Side-chain variants of a nanobody directed at Alba

The target is the DNA/RNA-binding protein Alba from unclassified Candidatus Bathyarchaeota: MTHPPPQTSRDFVVVGLKPVMNYVVACMTLFNAGIGQVMLRARGRHISKTVDTINMLRSVFLKDLVVDGIEIGTDKHMSPEGKELFVSTIEIRISNP

The starting binder is a 117-residue nanobody (VHH): QWQLVESGGGLVQAGGSLRLSCTASGFLVSDYSMGWYRQTAGNEREWVAFILPQGLLIYADSVKGRFTISRDNAKNTVYLQMNSLKPEDTAVYYCAAFILESEDLSWGQGTPVTVSS

Modelled complex:
Amino acid sequence: MTHPPPQTSRDFVVVGLKPVMNYVVACMTLFNAGIGQVMLRARGRHISKTVDTINMLRSVFLKDLVVDGIEIGTDKHMSPEGKELFVSTIEIRISNP
Amino acid sequence: QWQLVESGGGLVQAGGSLRLSCTASGFLVSDYSMGWYRQTAGNEREWVAFILPQGLLIYADSVKGRFTISRDNAKNTVYLQMNSLKPEDTAVYYCAAFILESEDLSWGQGTPVTVSS
């Protein structure tokens, strides 16, 4: 088999350390493939980059982009020293009608 | 396995034109979001243009109206037609394939473009 494997049918993007444009292209690729709603997820310092990604999508590429919902939360994890740490989370659902 | 090979770079006077080519092997350019980036010394690579699998084209503001991305599926090749070139367009130009699974880019080796005034 010589062609690449099919793209997965996932509908989410986890925003992390990569440049904003990587996440913009990820969302554009999913919409272009026919996915109706994309969920962006992020933790801590990556939350602002998630909003930057959506703002760039809406202002530059997808003028009719709709933010369908925003869910905020907190994750708990343990530091290497065994202390409880809390990190803010966000999930944003967007659609391109 | 996956390879991207750029060509077409060179020296050109301001106001001139060049066409860059990027030939892929190991995958079909029609299946992936394909793009061009450029890099000047001491700076990060900056995106220039993308063509998405269904044919949607996106451009950086700095090149809109001057650059055109296209592809030829029969030759498995992506092009960047660069018109009205300016000295600020001087850079090494890289072809890239966007890998959705990892939100990452697979790069070519780069082709240098120099625009003289």
């Amino acid at each position: 088999m010589t062609h690449p494997p099919p793209q997965t049918s996932r509908d989410f993007v986890v925003v992390g350390l990569k440049p904003v444009m990587n996440y913009v292209v990820a969302c554009m690729t999913l919409f272009n493939a026919g996915i109706g709603q994309v969920m962006l997820r992020a933790r801590g310092r990556h939350i602002s980059k998630t909003v930057d990604t959506i703002n760039m999508l809406r202002s530059v590429f997808l003028k009719d982009l709709v933010v369908d919902g925003i869910e905020i939360g907190t994750d708990k994890h343990m530091s290497p020293e065994g202390k409880e740490l809390f990190v803010s989370t966000i999930e944003i659902r967007i659609s391109n009608p | 396995q996956w390879q991207l090979v750029e060509s077409g770079g060179g020296l050109v006077q301001a106001g001139g034109s060049l066409r860059l080519s990027c030939t892929a092997s190991g995958f079909l350019v029609s299946d992936y979001s394909m793009g061009w980036y450029r890099q000047t010394a001491g700076n990060e690579r900056e995106w220039v243009a993308f063509i998405l699998p269904q044919g949607l084209l996106i451009y950086a503001d700095s090149v809109k109206g001057r650059f055109t991305i296209s592809r030829d599926n029969a030759k498995n090749t992506v092009y960047l037609q660069m018109n009205s070139l300016k000295p600020e367009d001087t850079a090494v130009y890289y072809c890239a394939a966007f890998i959705l699974e990892s939100e990452d880019l697979s790069w070519g080796q780069g082709t240098p473009v120099t625009v003289s005034s």

The site centers on a helical surface of the target that includes M21, N22, V25, A26, M28, T29, L30, N32 and F61, with neighboring strand and loop residues. Numbering is sequential along each chain and follows no antibody scheme. All structures and binding effects here are computed predictions, not experimental measurements. Each round mutates the incumbent, the best binder so far, and is judged against it.

Round 1 tests F27→P + L52→Y. Binder F27 in CDR1 has no stable target contact, while L52 in CDR2 rests against target M28 and N32. Per the model, binding moves sharply downward, and the starting design remains the incumbent. The variant has no reliable placement on the target. Tyrosine may crowd the helix, or proline may distort CDR1, but the two effects cannot be separated.

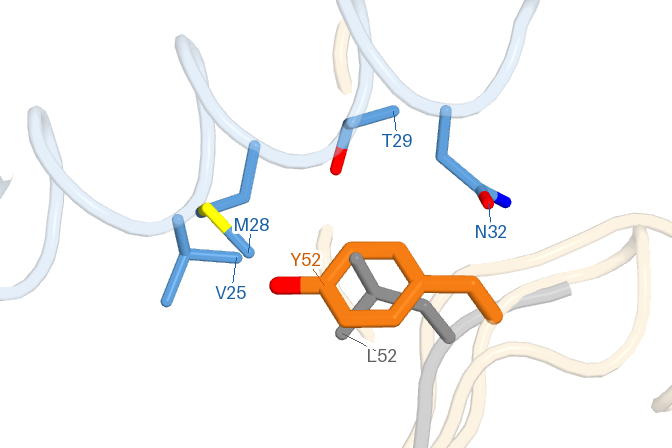
L52→Y is shown with the old side chain in gray, the new one in orange, and target V25, M28, T29 and N32 in blue. The close-ups each come from a single predicted structure, whose polar contacts are dashed; the text counts only contacts that most of the models share.

Round 2 tests Q54→L + S102→I. Binder Q54 in CDR2 lies against target N32 and hydrogen-bonds to it, and binder S102 in CDR3 hydrogen-bonds to target K18. In a word, the prediction is neutral, and the incumbent stays. These contacts persist, and binder D104 adds a hydrogen bond to target N22. Both original bonds use the binder's backbone, which probably explains why they survive new side chains.

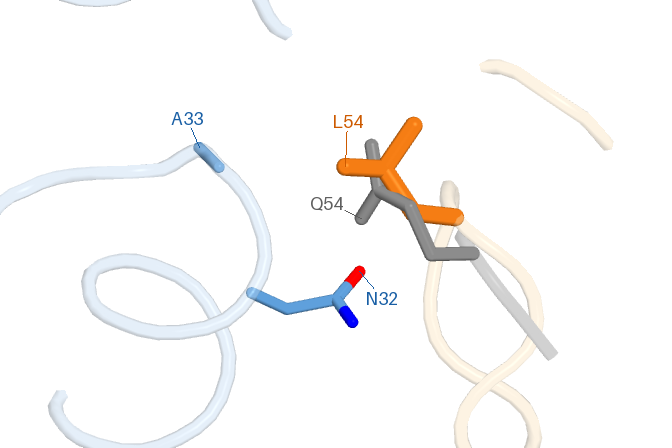
Q54→L is shown beside target N32 and A33.

Round 3 tests I58→W in CDR2, where isoleucine contacts target F61. As far as predicted binding goes, the mutation is neutral, and it is not kept. Tryptophan touches target M28 as well as F61 and hydrogen-bonds to the F61 backbone. Binder Q54, however, loses its bond to target N32, so gain and loss may cancel.

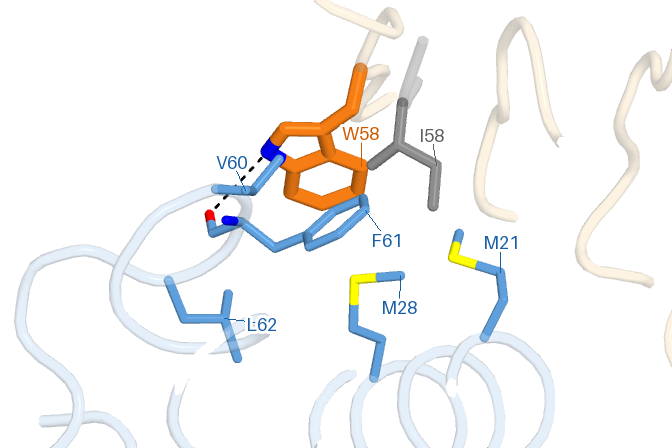
I58→W is shown among target M21, M28, V60, F61 and L62.

Round 4 tests D31→R + I58→L. Binder D31 in CDR1 only grazes target P4 and Q7, and binder I58 contacts target F61. The variant is predicted to bind more tightly and becomes the incumbent. R31 stays peripheral, while L58 spans target M28 and F61. Leucine branches farther from the backbone than isoleucine and may fit this hydrophobic patch better, although neither mutation is tested alone.

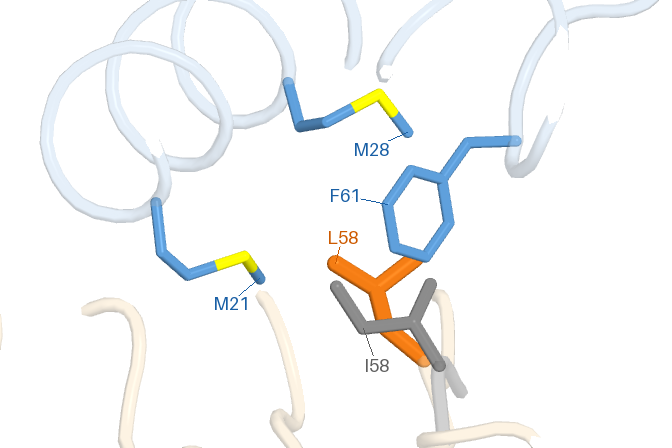
I58→L is shown with target M21, M28 and F61.

Round 5 tests R31→E, reversing the charge of a residue that skims target P4 and Q7. In the model, the binder appears to hold the target about as tightly, so R31 is retained. Glutamate brushes only Q7, while binder W2, F27 and Y32 settle against target P4. Charge seems to matter little at this edge of the interface.

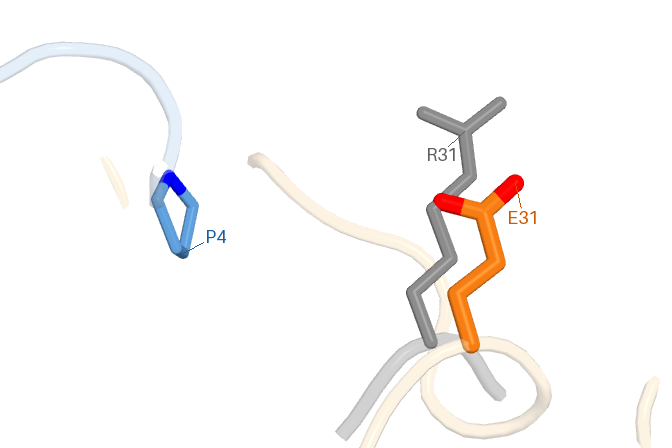
R31→E is shown near target P4.

Round 6 tests S33→I + S102→V. Binder S33 in CDR1 hydrogen-bonds to target T29, and the backbone of binder S102 bonds to target K18. Placed in the incumbent, the pair shifts predicted binding very unfavorably and is dropped. The model finds no dependable bound arrangement. Since position 102 accepts isoleucine in round 2, suspicion falls on replacing the small, hydrogen-bonding S33 with a bulky nonpolar residue, though this is not isolated.

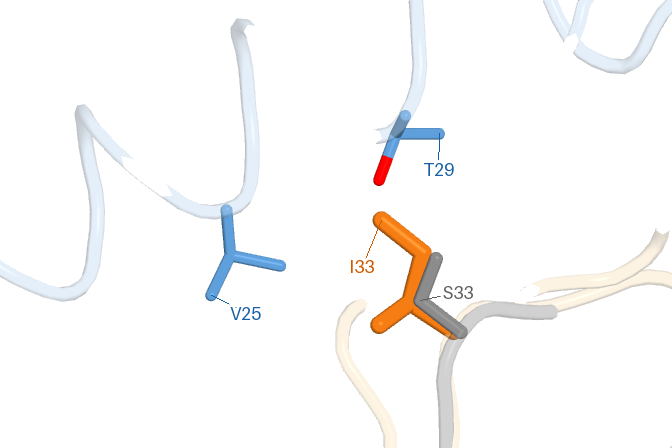
S33→I is shown near target V25 and T29, with the variant laid onto the earlier design's pose.

Round 7 tests D104→L in CDR3, where aspartate lies against target K18. Modelled binding falls steeply, and the incumbent stands. The variant cannot be positioned with confidence, so its contacts are unknown. A plausible reason is that leucine offers neither charge nor hydrogen bonding to the polar surroundings of target K18 and N22.

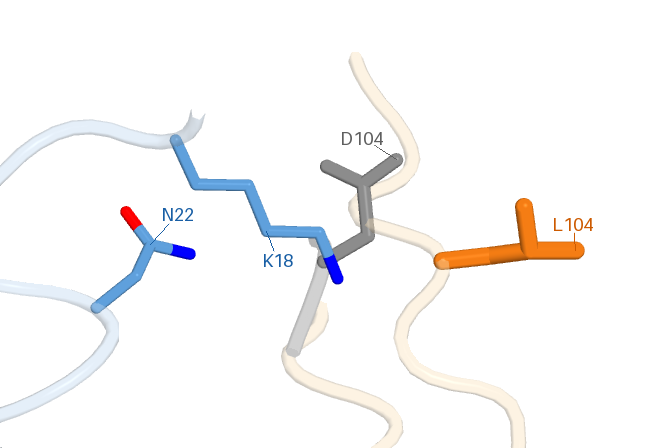
D104→L is shown with target K18 and N22.

Round 8 tests Q54→R, at the glutamine that contacts target N32 and bonds to it through its own backbone. The one-word summary of the prediction is better, and R54 joins the incumbent. Arginine keeps those contacts, adds a hydrogen bond to the backbone of target N32 and reaches target A33. Its length and hydrogen-bond donors probably suit the exposed carbonyls at the end of this helix.

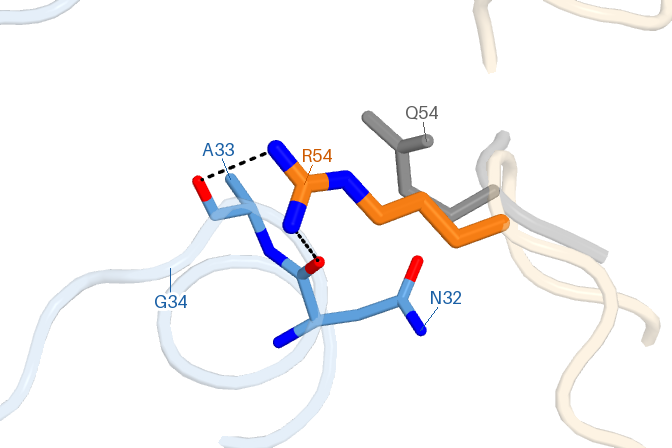
Q54→R is shown beside target N32, A33 and G34.

Round 9 tests P53→R in CDR2, where proline makes only glancing contact with target N32. For computed binding, the mutation is detrimental, and proline stays. Arginine meets target T29, but binder R54 loses its bond to the backbone of target N32, and binder L100 loses its backbone bond to target R10. Proline may serve mainly to shape the loop for its neighbors.

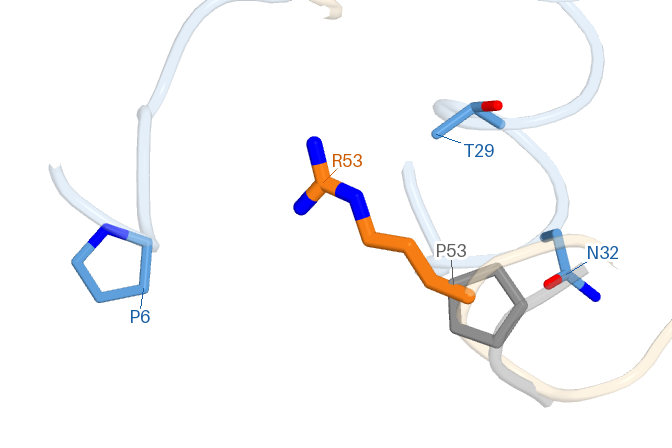
P53→R is shown with target P6, T29 and N32.

Round 10 tests L52→D + R54→F. Binder L52 covers target M28 and N32, while binder R54 hydrogen-bonds to target N32 and touches A33. This variant is expected to bind far less tightly and is discarded. No trustworthy pose emerges. Burying a carboxylate against methionine is likely to be costly, and phenylalanine lacks arginine's side-chain donors, so either mutation could be responsible.

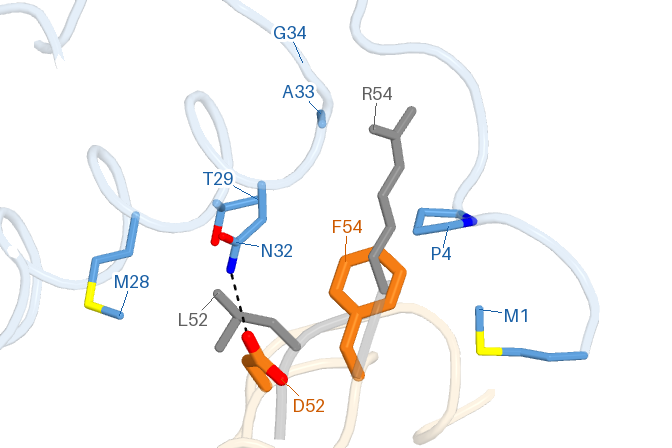
L52→D + R54→F is shown with target residues including M28, T29, N32 and A33.

Round 11 tests F50→H + L52→W. Binder F50 in CDR2 sits on target M21 and V25, and binder L52 on target M28 and N32. The modelled binder appears to hold the target much less tightly, leaving the incumbent in place. H50 keeps only V25. W52 retains the leucine's contacts and hydrogen-bonds to target T29, while binder S33 loses its own bond there and binder L58 leaves target M28. Binder Y37 now touches target M21, and binder D104 forms a salt bridge with target K18. These gains apparently fail to offset the disrupted packing.

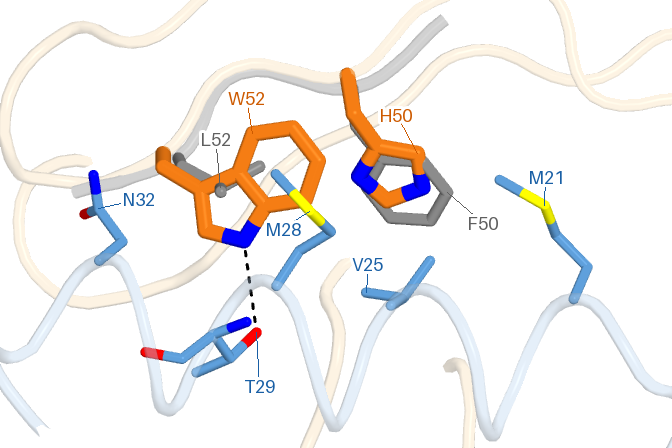
F50→H + L52→W is shown against target M21, V25, M28, T29 and N32.

Round 12 tests F50→L + S102→N, changing the phenylalanine on target M21 and V25 and the serine bonded to target K18. In the incumbent, the pair shifts predicted binding unfavorably and is not adopted. N102 keeps the backbone bond, but L50 reaches only V25, and binder W47 loses target M56. Both replacements of F50 give up target M21, which suggests that a large hydrophobic ring is needed to span this patch, although each comes with a second mutation.

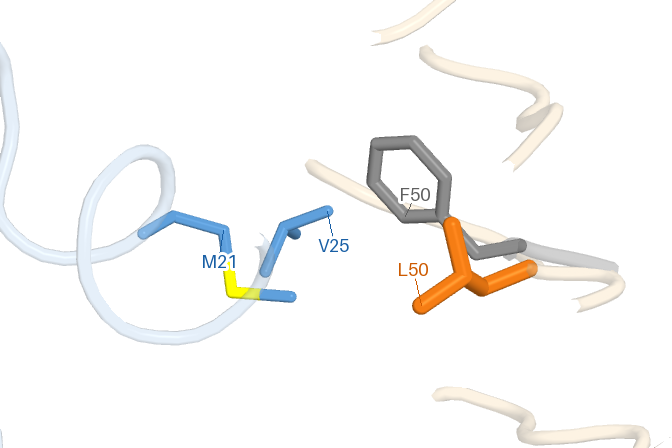
F50→L is shown with target M21 and V25.

Round 13 tests L105→F in CDR3, where leucine scarcely reaches target N22. According to the model, binding moves upward, and the variant becomes the incumbent. Phenylalanine lies against N22, and binder E103 gains contact with target V13 and V14, including a hydrogen bond to the V14 backbone. The broader ring may help seat CDR3 against the target's strand.

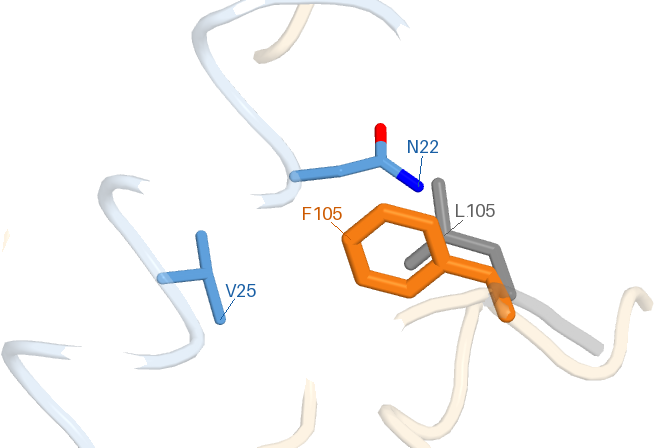
L105→F is shown near target N22 and V25.

Round 14 tests E103→R in CDR3. The glutamate contacts target V13, V14 and Y23, hydrogen-bonds to the V14 backbone and uses its own backbone to bond to target N22. Put briefly, the prediction is far worse, and E103 stays. Arginine keeps Y23 and N22 and touches target K18, but leaves both valines. Binder S102 loses its bond to K18, although binder D104 gains a salt bridge there. A carboxylate can accept a hydrogen bond from a backbone amide and arginine's side chain cannot, which probably accounts for much of the loss.

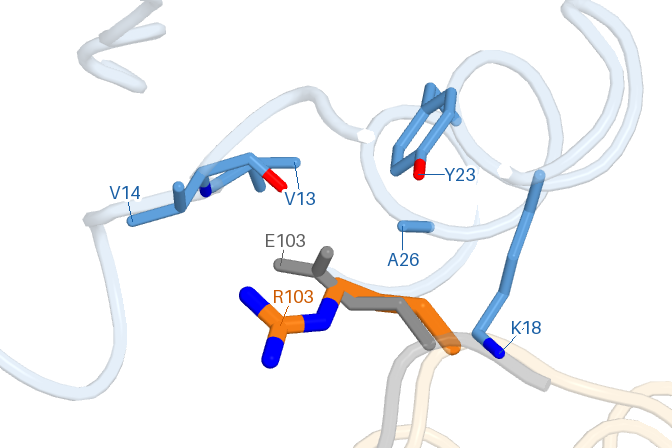
E103→R is shown among target V13, V14, K18, Y23 and A26.

Round 15 tests D104→Q. In this incumbent, the aspartate touches target K18 and hydrogen-bonds to target N22. As far as modelled binding goes, the mutation is detrimental and is rejected. Glutamine keeps K18 but loses the N22 bond, and binder E103 trades target V13 and V14 for K18. Together with round 7, this suggests that a short, acidic side chain here helps organize the loop.

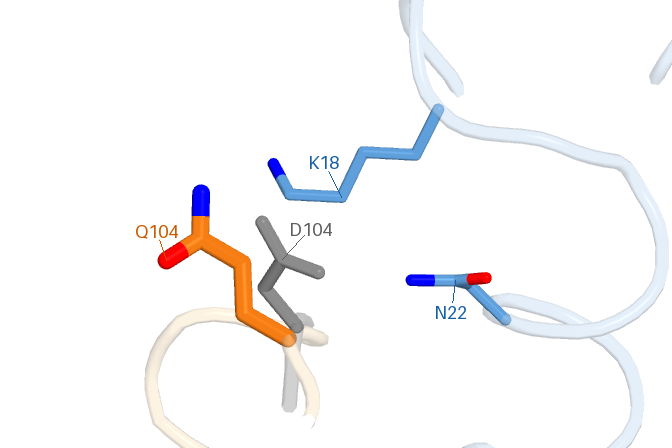
D104→Q is shown with target K18 and N22.

Round 16 tests Y32→N + L56→E. Binder Y32 in CDR1 lightly brushes target P5 and Q7, as binder L56 in CDR2 does target M28 and N32. The variant is predicted to bind much more weakly and is set aside. The new asparagine has no lasting contact, and the glutamate remains marginal, but the whole binder shifts. Binder F50 loses target M21 and binder R54 loses target A33, while new contacts form at target T29 and N22. The mutated residues' own contacts do not explain so large an effect.

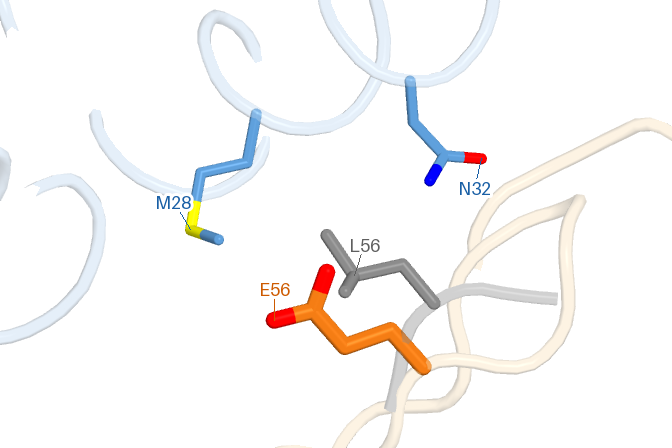
L56→E is shown near target M28 and N32.

Round 17 tests L28→Y + Y32→L in CDR1. Binder L28 has no consistent target contact, and binder Y32 just skirts target P5 and Q7. In the model, the binder appears to bind about as tightly, and the incumbent is unchanged. Neither new residue engages the target steadily. Tyrosine therefore seems dispensable at binder position 32, and the loss in round 16 may reflect asparagine in particular, E56 or their combination.

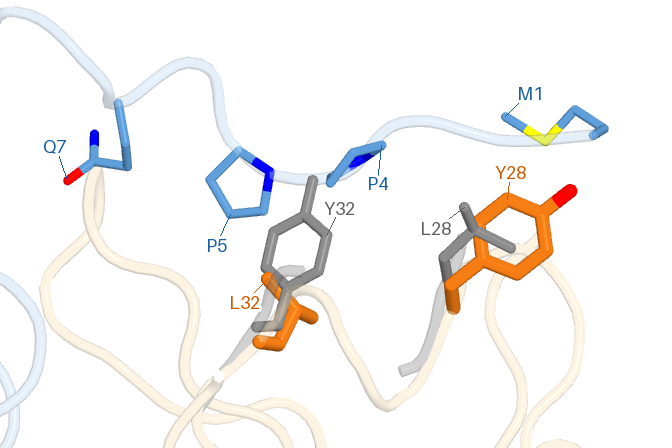
L28→Y + Y32→L is shown with target M1, P4, P5 and Q7.

Round 18 tests P53→S + L100→Y. Binder P53 grazes target N32, and binder L100 in CDR3 nestles against target A26 and L30. Introduced into the incumbent, the pair shifts computed binding very unfavorably and is not carried forward. Serine only skims target T29 and N32. Tyrosine keeps L30 but exchanges A26 for target T8 and R10, and binder E103 loses target V13 and V14. The larger ring may displace CDR3, though losing the proline could also contribute.

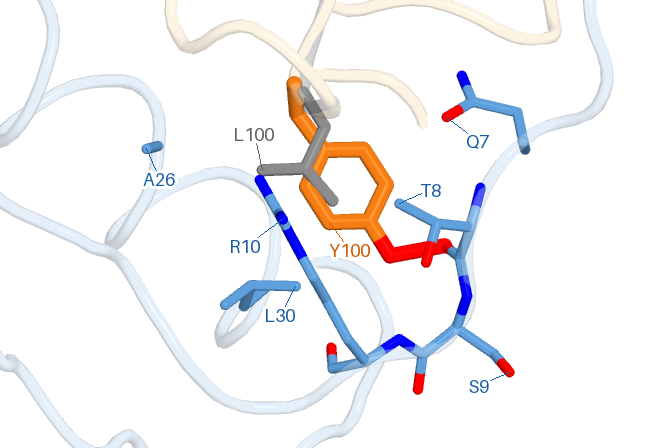
L100→Y is shown with target residues including T8, R10, A26 and L30.

Round 19 tests F98→L in CDR3, where phenylalanine covers target N22, V25 and A26. In a word, the predicted effect is neutral, and F98 is retained. Leucine keeps V25 and A26 and touches target T29 instead of N22. Binder E101 gains a backbone hydrogen bond to target R10, while binder D104 loses its bond to target N22. Hydrophobic coverage seems to matter more here than aromaticity.

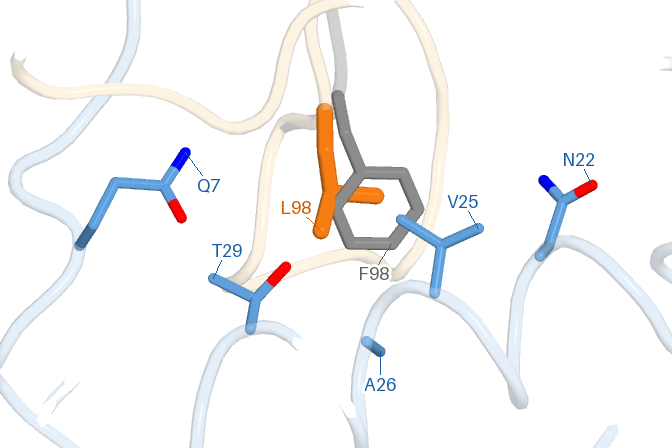
F98→L is shown among target Q7, N22, V25, A26 and T29.

The best design overall carries D31→R + Q54→R + I58→L + L105→F. It has a confidently modelled interface and is predicted to bind far better than the starting design.

Its sequence is: QWQLVESGGGLVQAGGSLRLSCTASGFLVSRYSMGWYRQTAGNEREWVAFILPRGLLLYADSVKGRFTISRDNAKNTVYLQMNSLKPEDTAVYYCAAFILESEDFSWGQGTPVTVSS

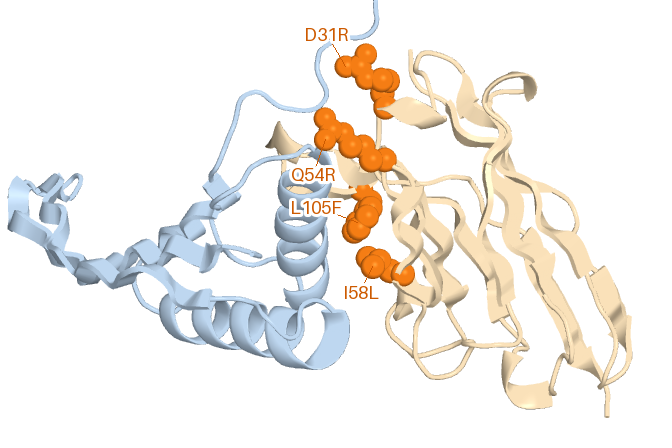
The whole final complex is shown with the target in pale blue, the binder in pale orange and the side chains that differ from the start as orange spheres.

The predictions favor a binder that covers the target's helical surface with well-fitted hydrophobic side chains. Framework W47 lies on target M21 and F61, binder F50 on target M21 and V25, binder L52 on target M28 and N32, and binder L58 on target M28 and F61. In CDR3, phenylalanine or leucine at 98 covers target V25 and A26, and leucine at 100 covers target A26 and L30. Phenylalanine is preferred to leucine at 105, against target N22.

Around this core, the predictions favor specific polar partners: a small hydroxyl at binder 33 for target T29, arginine at 54 for the helix end at target N32 and A33, glutamate at 103 for the backbone of target V14, and aspartate at 104 for target K18 and N22. Binder position 31 accepts either charge, and position 102, which bonds through its backbone, appears to allow some variation.

The clearest things to avoid, according to the model, are charge reversal at binder 103, leucine or glutamine at 104, and arginine in place of P53. Paired mutations argue less directly against smaller residues at 50, aromatic or acidic residues at 52, added bulk at 33 or 100, and an acid at 56. New contacts tend to improve predicted binding when they leave the existing packing and hydrogen bonds in place.